Shaping a nanobody against toxin RelE3

The starting design is a 119-residue nanobody that sits across helices and a neighbouring strand of toxin RelE3 from Methanocaldococcus jannaschii. All structures and binding effects here are computed, and none has been measured.

Target sequence: MKVLFAKTFVKDLKHVPGHIRKRIKLIIEECQNSNSLNDLKLDIKKIKGYHNYYRIRVGNYRIGIEVNGDTIIFRRVLHRKSIYDYFP

Starting design: QLQLVESGGGLVQPGGSLRLSCEASGSVSDILGEAWYRQAPGKQRELVAWIFFNGATEYADSVKGRFTISRDNAKNTVYLQMNSLRPEDTAIYYCAAIDFGDDDDAEHWGKGTPVTVSS

In silico complex, binder last:
């Protein structure tokens, strides 16, 4: 899949612990090497009420993604307690 | 231990071009992304361009179409090609990186390279 990144995702990363950032790198690489969300071995859930928004669980953090065709956009990465206040 | 060294700044006339370089050394395999920031006198530091380890890029609206960020992985060097320069582009340009390291200090900065656009 084609992987893109929002400005907000970059800003969020500055506040993510190092051990979570390492796991995020692996997740991004898995997304690049996969043809669809269904091929991913990740804890992914669709966001209720939205067609193309999902979240990926990484420990106590959540990655907010938007999927358009073969393109995946990393939009947010926030603590599980915060993400649903800001994503989508 | 990631270190960043900028070069290529200088004095240039309006409409001219410069290429800035940022050479990374140390823990370069852990870099998630690299960016160019700039800070003009009396202004806040602003993001100019970003490049992720996978080649994805993003630009500030004020520089789209004029500036291009790129990477040479063999040299661990990120470039900012600045074309059609304007007096408003006058600033100190900083290279920055975010890494996947284990420590609390995710963000690393160079010392900056000054760019002056003046006739």
């Amino acid at each position: 899949m084609k992987v893109l990144f929002a400005k907000t995702f970059v800003k969020d990363l500055k506040h993510v612990p190092g051990h979570i950032r390492k796991r995020i790198k692996l997740i991004i690489e898995e997304c690049q090497n996969s043809n669809s969300l269904n091929d991913l071995k990740l804890d992914i859930k669709k966001i209720k009420g939205y067609h193309n928004y999902y979240r990926i669980r990484v420990g106590n953090y959540r990655i907010g993604i938007e999927v358009n065709g073969d393109t995946i956009i990393f939009r947010r990465v926030l603590h599980r307690k915060s993400i649903y206040d800001y994503f989508p | 231990q990631l270190q960043l060294v900028e070069s290529g700044g200088g004095l240039v006339q309006p409409g001219g071009s410069l290429r800035l370089s940022c050479e990374a050394s140390g823990s370069v395999s852990d870099i998630l992304g690299e960016a160019w920031y700039r800070q003009a006198p009396g202004k806040q530091r602003e993001l100019v361009a970003w490049i992720f380890f996978n080649g994805a890029t993003e630009y500030a609206d004020s520089v789209k179409g004029r500036f291009t960020i790129s990477r040479d992985n063999a040299k661990n060097t990120v470039y900012l090609q600045m074309n059609s320069l304007r007096p408003e582009d006058t600033a100190i340009y900083y290279c920055a990186a975010i890494d996947f390291g284990d420590d609390d200090d995710a963000e690393h900065w160079g010392k900056g390279t000054p760019v002056t656009v003046s006739s």

Numbering runs sequentially along each chain, without an antibody scheme. In the binder's CDR2 loop, Trp50, Phe52 and Ala56 cover a hydrophobic patch around target Phe5 and Val10. In CDR3, Phe100 lies against target Arg21, Lys22 and Lys25, while Asp99, Asp102 and Glu107 form salt bridges to target Arg21, Lys22 and Lys14, respectively. Each step edits the parent sequence, meaning the best design so far.

Problem 1. Binder Glu58 grazes target Phe5 and Lys7, while Gly101 and Ala106 meet target Arg21. Would E58L/G101T/A106Q be a stronger or a weaker candidate for binding?

Solution. Stronger, the prediction suggests, and it becomes the parent sequence. Leu58 settles against target Phe5, Ala6, Lys7 and Val10. Thr101 keeps a backbone hydrogen bond to target Arg21, which Gln106 also bonds. Leucine plausibly suits the hydrophobic patch better than glutamate, but its contribution is not isolated.

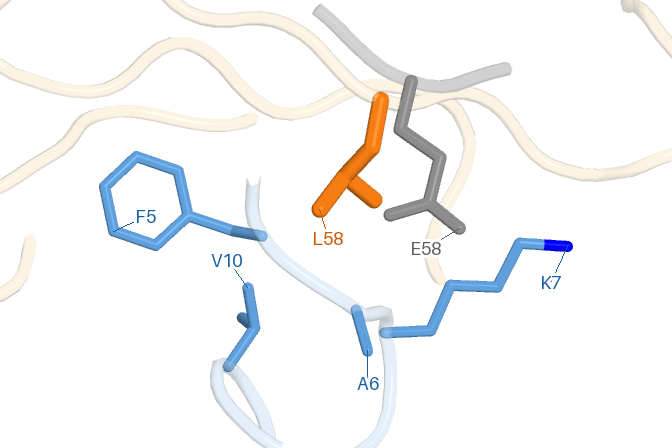
E58L, with the old side chain gray, the new one orange, and target Phe5, Ala6, Lys7 and Val10 blue. Here and below, any dashes link polar atoms that lie close in one sampled model; the text follows the consensus of the predictions, so the two can differ.

Problem 2. Binder Asp102 brushes target Gly18 and His19. Does D102Y enhance binding?

Solution. No, predicted binding is about the same, and the parent sequence stays. Tyr102 forms a backbone-to-backbone hydrogen bond with target Gly18, while binder Leu58 loses its packing against target Lys7. The new bond needs no aromatic ring, so tyrosine may have little to offer here.

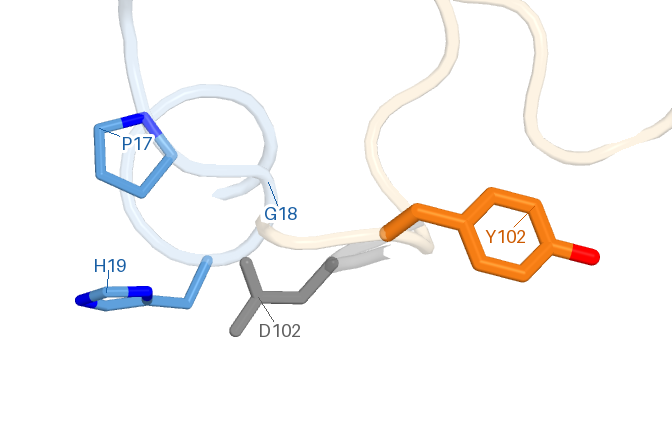
D102Y beside target Pro17, Gly18 and His19.

Problem 3. Binder Leu32 touches target Leu13, Arg21 and Lys25, and Phe53 covers target Lys25, Ile28 and Glu29. Ile98 meets target Lys14, and Thr101 bonds target Arg21. Does L32F/F53M/I98V/T101G reduce affinity?

Solution. Yes, predicted affinity falls slightly, and the edits are dropped. Phe32 reaches target Phe5, Phe9, Leu13 and Ile28, but Met53 keeps only target Glu29, and Val98 scarcely reaches target Leu13. The new ring may partly offset the thinner packing elsewhere.

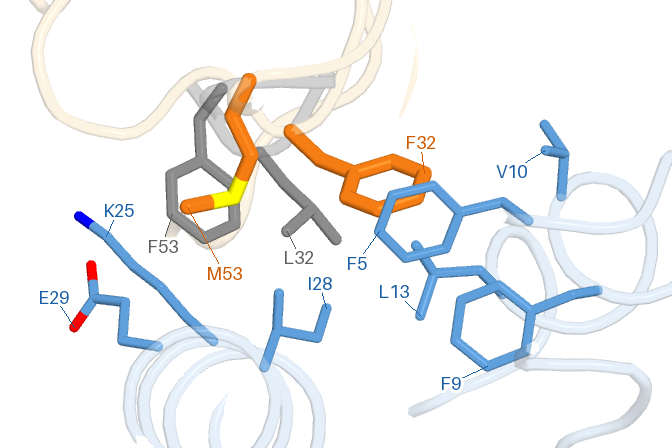
L32F/F53M among target Phe5, Phe9, Leu13, Ile28 and Glu29.

Problem 4. Binder Phe53 rests on the target helix around Ile28, Thr101 bonds target Arg21, Asp102 skims target Gly18 and His19, and Glu107 pairs with target Lys14. Does F53H/T101N/D102N/E107D improve binding, or is it a liability?

Solution. It is a predicted liability and is not kept. The binder shifts, His53 and Asn102 find no lasting contact, and Asp107 pairs with target Arg21. A smaller, polar ring probably replaces phenylalanine poorly, though the other edits may share the cost.

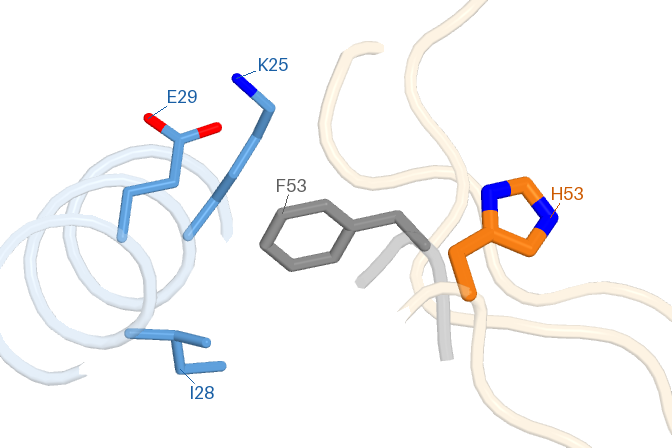
F53H with target Lys25, Ile28 and Glu29.

Problem 5. Binder Phe53 and Asp102 sit as before, with Ala56 against target Phe5 and Ile98 against target Lys14. What's the verdict on F53K/A56I/I98M/D102H?

Solution. Unfavourable, with far weaker predicted binding, so the parent sequence stands. The binder cannot be placed reliably, leaving no contacts to explain the result. One possibility is that Lys53 brings an unwelcome positive charge near target Lys25.

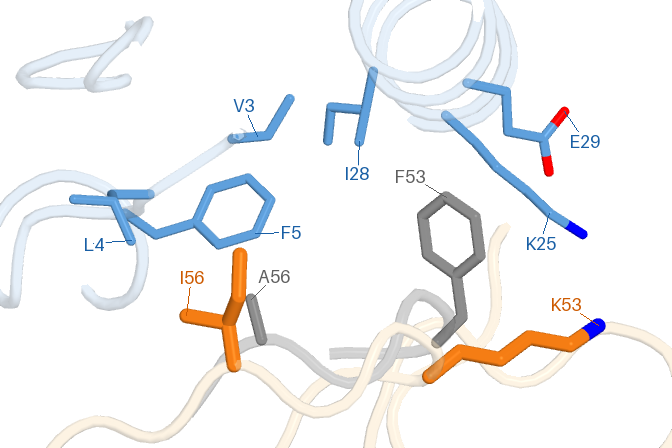
F53K/A56I near target Leu4, Phe5, Lys25, Ile28 and Glu29.

Problem 6. Binder Gln106 leans on target Arg21 and hydrogen-bonds to it. Would Q106A be a stronger or a weaker candidate?

Solution. Stronger, as modelled, so the starting alanine returns to the parent sequence. Ala106 only grazes target Lys14 and Arg21, and the contacts do not explain the gain. Perhaps holding a flexible glutamine in place costs more than its hydrogen bond repays.

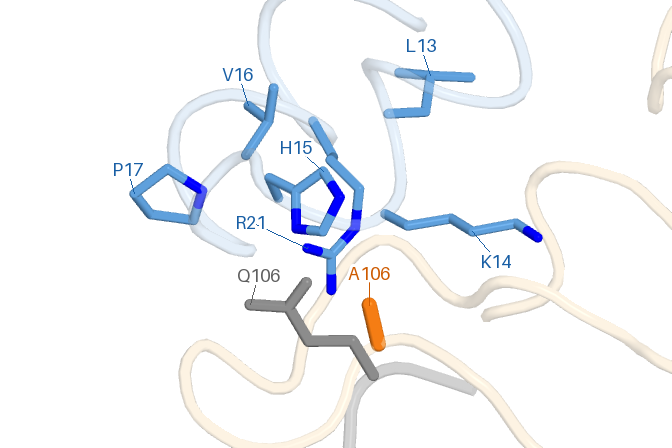
Q106A beside target Leu13, Lys14, Pro17 and Arg21.

Problem 7. Binder Leu32 touches target Leu13, Arg21 and Lys25, and Ile98 meets target Lys14. Thr101 skims target Gly18 and Arg21, while Asp103 touches target Pro17 and bonds target Gly18 and His19. Does L32Y/I98E/T101Q/D103S enhance binding?

Solution. No, it greatly reduces predicted binding and is set aside. No dependable arrangement emerges, so any reason is tentative. Putting polar groups in place of the hydrophobic Leu32 and Ile98 may be costly.

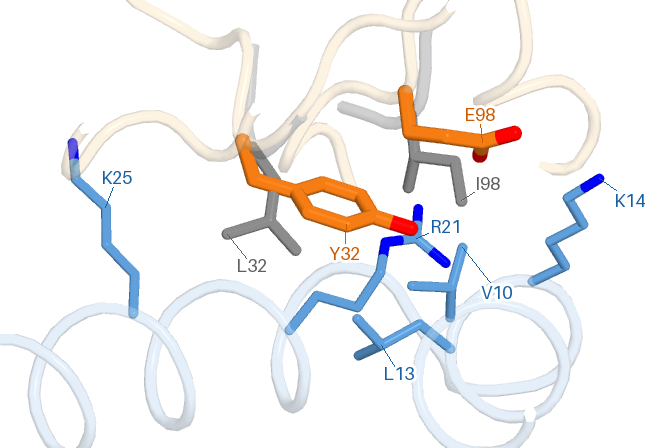
L32Y/I98E with target Val10, Leu13, Lys14, Arg21 and Lys25.

Problem 8. Binder Asp99 holds target Arg21 through a salt bridge and a backbone hydrogen bond. Phe53 spans target Lys25, Ile28 and Glu29, and Ile98 meets target Lys14. Does F53M/I98V/D99T reduce affinity?

Solution. Yes, computed affinity drops, and the parent sequence stays. Thr99 keeps the backbone bond without the salt bridge, Met53 loses target Glu29, and Val98 merely brushes target Arg21. Lost charge pairing and reduced packing could both contribute.

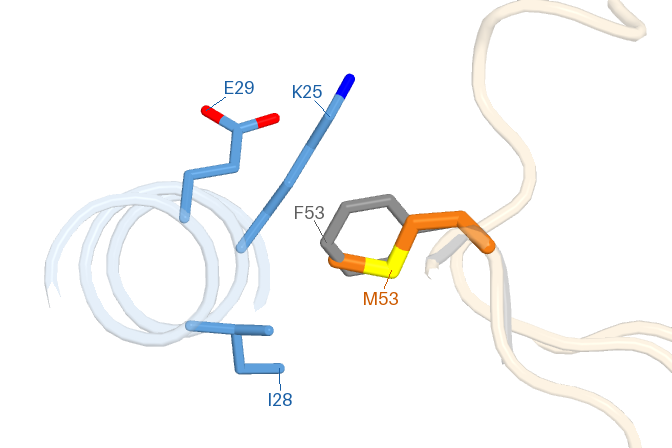
F53M against target Lys25, Ile28 and Glu29.

Problem 9. Binder Thr101 lightly touches target Gly18 and Arg21. Does T101G improve binding, or is it a liability?

Solution. It is a liability in this prediction, so threonine stays. Gly101 gains a backbone hydrogen bond to target Arg21, but binder Tyr37 and Glu107 lose their hydrogen bond and salt bridge to target Lys14. The effect may be indirect, with glycine letting the loop settle differently in this sequence.

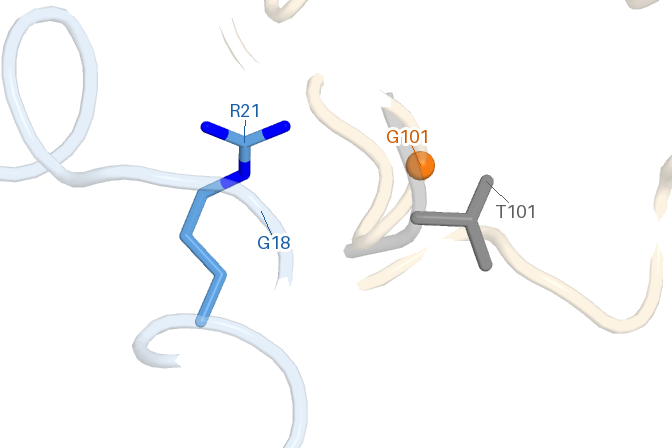
T101G near target Gly18 and Arg21.

Problem 10. Binder Asn54 hydrogen-bonds to target Gln32, Asp99 pairs with target Arg21, and Asp103 bonds target Gly18 and His19. What's the verdict on N54K/D99W/D103N?

Solution. Unfavourable: expected binding is far weaker, and nothing carries forward. Lys54 gains a salt bridge to target Glu29, but Trp99 keeps only the backbone bond to target Arg21, and Asn103 makes just glancing contact. Removing acids beside this basic part of the target probably outweighs the new pairing.

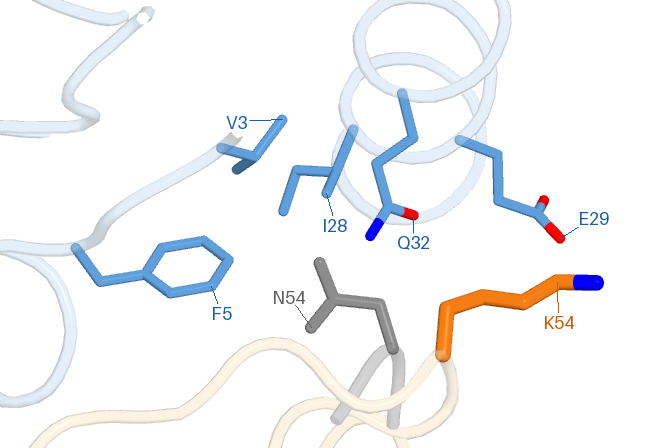
N54K among target Phe5, Ile28, Glu29 and Gln32.

Problem 11. Binder Gly33 has no stable contact, Ala56 touches target Phe5, Leu58 meets target Phe5 and Lys7, and Thr101 skims target Gly18 and Arg21. Would G33V/A56V/L58D/T101G be a stronger or a weaker candidate?

Solution. Far stronger, by prediction, and all four edits enter the parent sequence. Val56 covers target Leu4 and Phe5, while Val33, Asp58 and Gly101 touch the target only lightly. Binder Trp50 gains a hydrogen bond to the backbone of target Phe5, and Leu47 meets target Val10. A closer fit around the strand may outweigh the polar links to target Lys14, which are lost again. Since T101G alone scores as a loss, the gain likely depends on the accompanying edits.

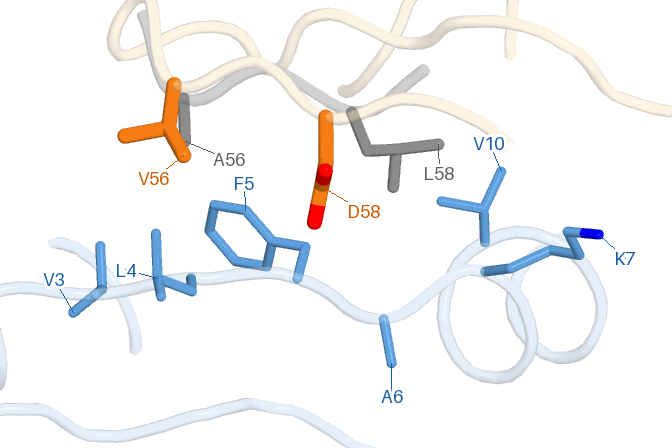
A56V/L58D beside target Leu4, Phe5, Ala6, Lys7 and Val10.

Problem 12. Binder Phe52 nestles among target Phe5, Phe9, Val10, Leu13 and Ile28. Does F52Y enhance binding?

Solution. No, modelled binding falls sharply, and phenylalanine stays. The binder shifts, and Tyr52 retains only target Phe5 and Val10. The sole chemical difference is a hydroxyl, which this hydrophobic pocket probably cannot fit or supply with a hydrogen-bond partner.

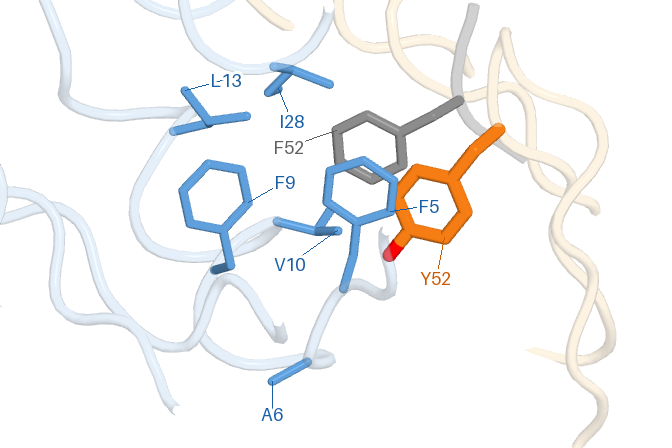
F52Y among target Phe5, Phe9, Val10, Leu13 and Ile28.

Problem 13. Binder Leu32 meets target Leu13 and Lys25, and Gly101 grazes target Gly18 and Arg21. Asp103 touches target Pro17 and bonds the backbone of target Gly18. Does L32F/G101E/D103L reduce affinity?

Solution. Yes, predicted affinity is much lower, and the edits are discarded. Phe32 reaches target Leu13, Arg21, Ile24 and Ile28, and the Glu101 backbone bonds target Arg21. However, Leu103 gives up the bond to target Gly18, and binder Trp50 loses its bond to target Phe5. The added bulk may disturb the fit elsewhere.

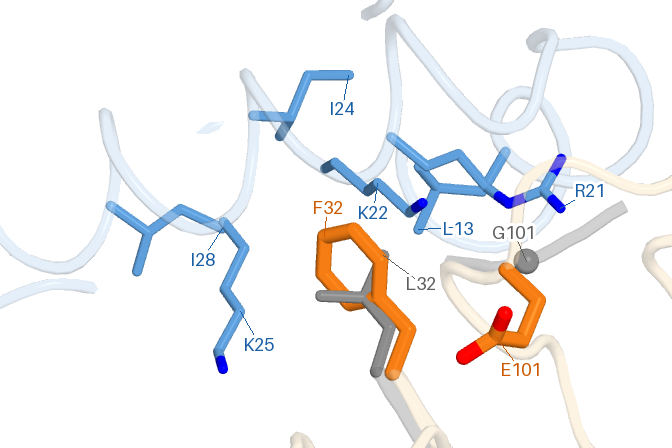
L32F/G101E with target Leu13, Arg21, Ile24, Lys25 and Ile28.

Problem 14. Binder Phe52 fills the hydrophobic pocket, Phe53 covers target Lys25, Ile28 and Glu29, and Asp103 holds target Pro17 and Gly18. Does F52Y/F53M/D103G improve binding, or is it a liability?

Solution. It is a large predicted liability and is not adopted. The binder moves, with Tyr52 again keeping only target Phe5 and Val10, and Met53 leaving the helix for target Phe5. The resemblance to step 12 suggests that the tyrosine could account for much of the loss.

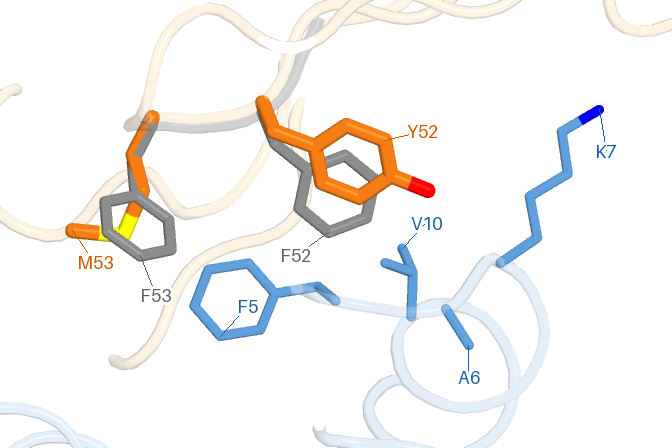
F52Y/F53M near target Phe5, Ala6, Lys7 and Val10, with the old binder laid onto the new pose.

Problem 15. Binder Trp50 bonds the backbone of target Phe5 and covers target Ala6, Lys7 and Val10. Asn54 bonds target Gln32, Ile98 meets target Leu13 and Lys14, and Glu107 touches that lysine. What's the verdict on W50L/N54S/I98Q/E107W?

Solution. Unfavourable, with far weaker computed binding, so the parent sequence stands. The complex is too uncertain for its contacts to be read. Leucine cannot supply tryptophan's side-chain hydrogen bond or broad surface, but any of these edits could contribute.

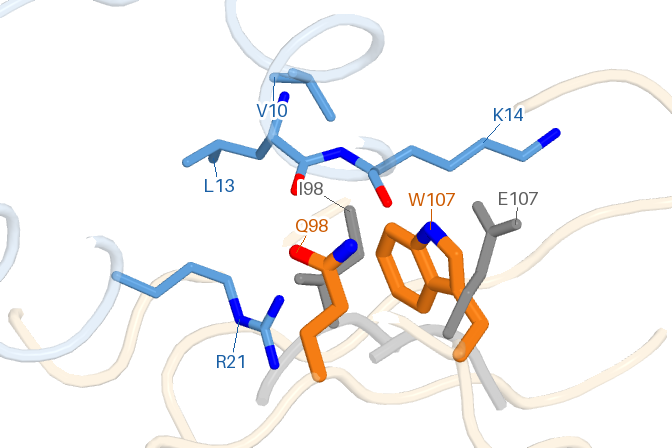
I98Q/E107W beside target Val10, Leu13, Lys14 and Arg21.

Problem 16. Binder Phe53 spans target Lys25, Ile28 and Glu29, and Val56 covers target Leu4 and Phe5. Asp99 pairs with target Arg21, and Glu107 touches target Lys14. Would F53Y/V56F/D99E/E107Q be a stronger or a weaker candidate?

Solution. Far weaker, the prediction suggests, and it is not kept. Tyr53 hydrogen-bonds to target Glu29 and the Lys25 backbone but leaves target Ile28. Phe56 and Gln107 keep the same partners, Glu99 lacks the salt bridge, and binder Trp50 loses its bond to target Phe5. Larger side chains may upset the geometry even when their chemistry is similar.

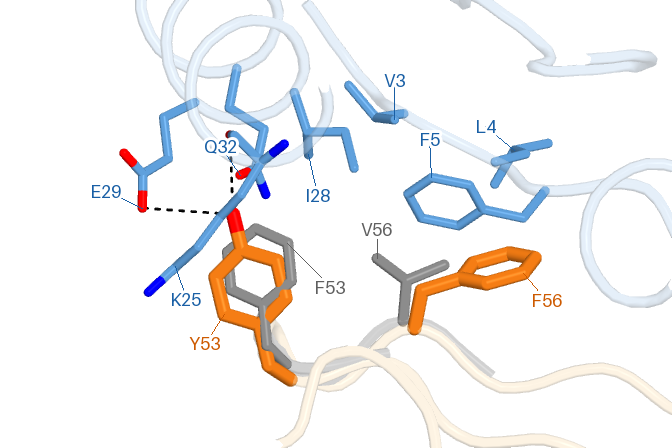
F53Y/V56F with target Leu4, Phe5, Lys25, Ile28 and Glu29.

Problem 17. Binder Val33 brushes target Leu13, Ile98 meets target Leu13 and Lys14, and Asp103 holds target Pro17 and Gly18. Does V33L/I98V/D103G enhance binding?

Solution. No, predicted binding is essentially unaltered, and the parent sequence stays. Leu33 reaches target Val10, while Val98 and Gly103 make only faint contact. Binder Asp102 gains a salt bridge to target Lys22, so gains and losses may roughly cancel.

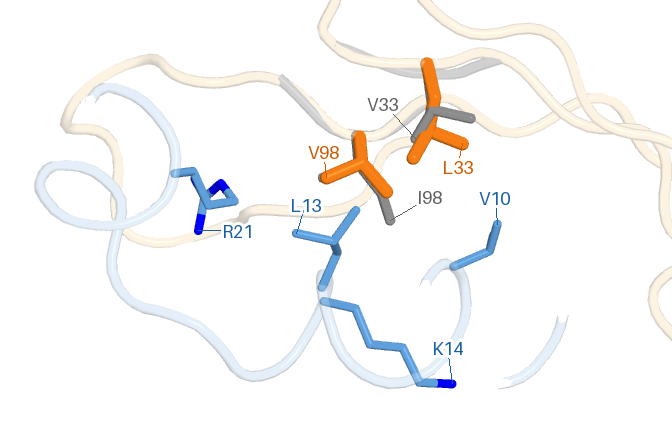
V33L/I98V near target Val10, Leu13, Lys14 and Arg21.

The best design overall comes from step 11. It differs from the start by G33V/A56V/E58D and is predicted to bind far better.

Final design: QLQLVESGGGLVQPGGSLRLSCEASGSVSDILVEAWYRQAPGKQRELVAWIFFNGVTDYADSVKGRFTISRDNAKNTVYLQMNSLRPEDTAIYYCAAIDFGDDDDAEHWGKGTPVTVSS

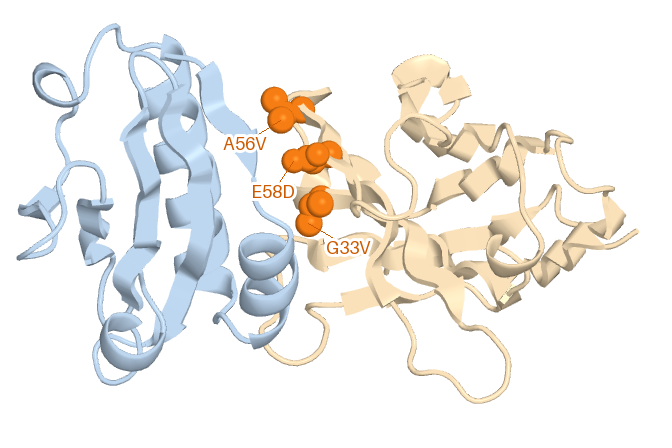
The whole final complex, with the target pale blue, the binder pale orange and the side chains that differ from the start as orange spheres.

The predictions favour a binder with a closely fitted hydrophobic centre. Phe52 fills the pocket formed by target Phe5, Phe9, Val10, Leu13 and Ile28, Phe53 lies along the adjoining helix, and Trp50 bonds the target strand. Aliphatic side chains at binder positions 32, 47 and 98 surround them. Valines at 33 and 56 with aspartate at 58 are favoured as a group, their separate effects being unknown.

Around that centre, the favoured binder offers Asn54 to target Gln32, Asp99 to target Arg21, and Phe100 to target Arg21, Lys22 and Lys25. Alanine is preferred to glutamine at binder position 106, position 102 tolerates tyrosine, and the effects at 101 and 103 may depend on accompanying edits. The clearest thing to avoid is a hydroxyl on Phe52. Combinations that replace Phe53 or Asp99, enlarge Leu32 or make Ile98 polar also lower predicted binding, and an extra hydrogen bond or salt bridge does not by itself signal a better design.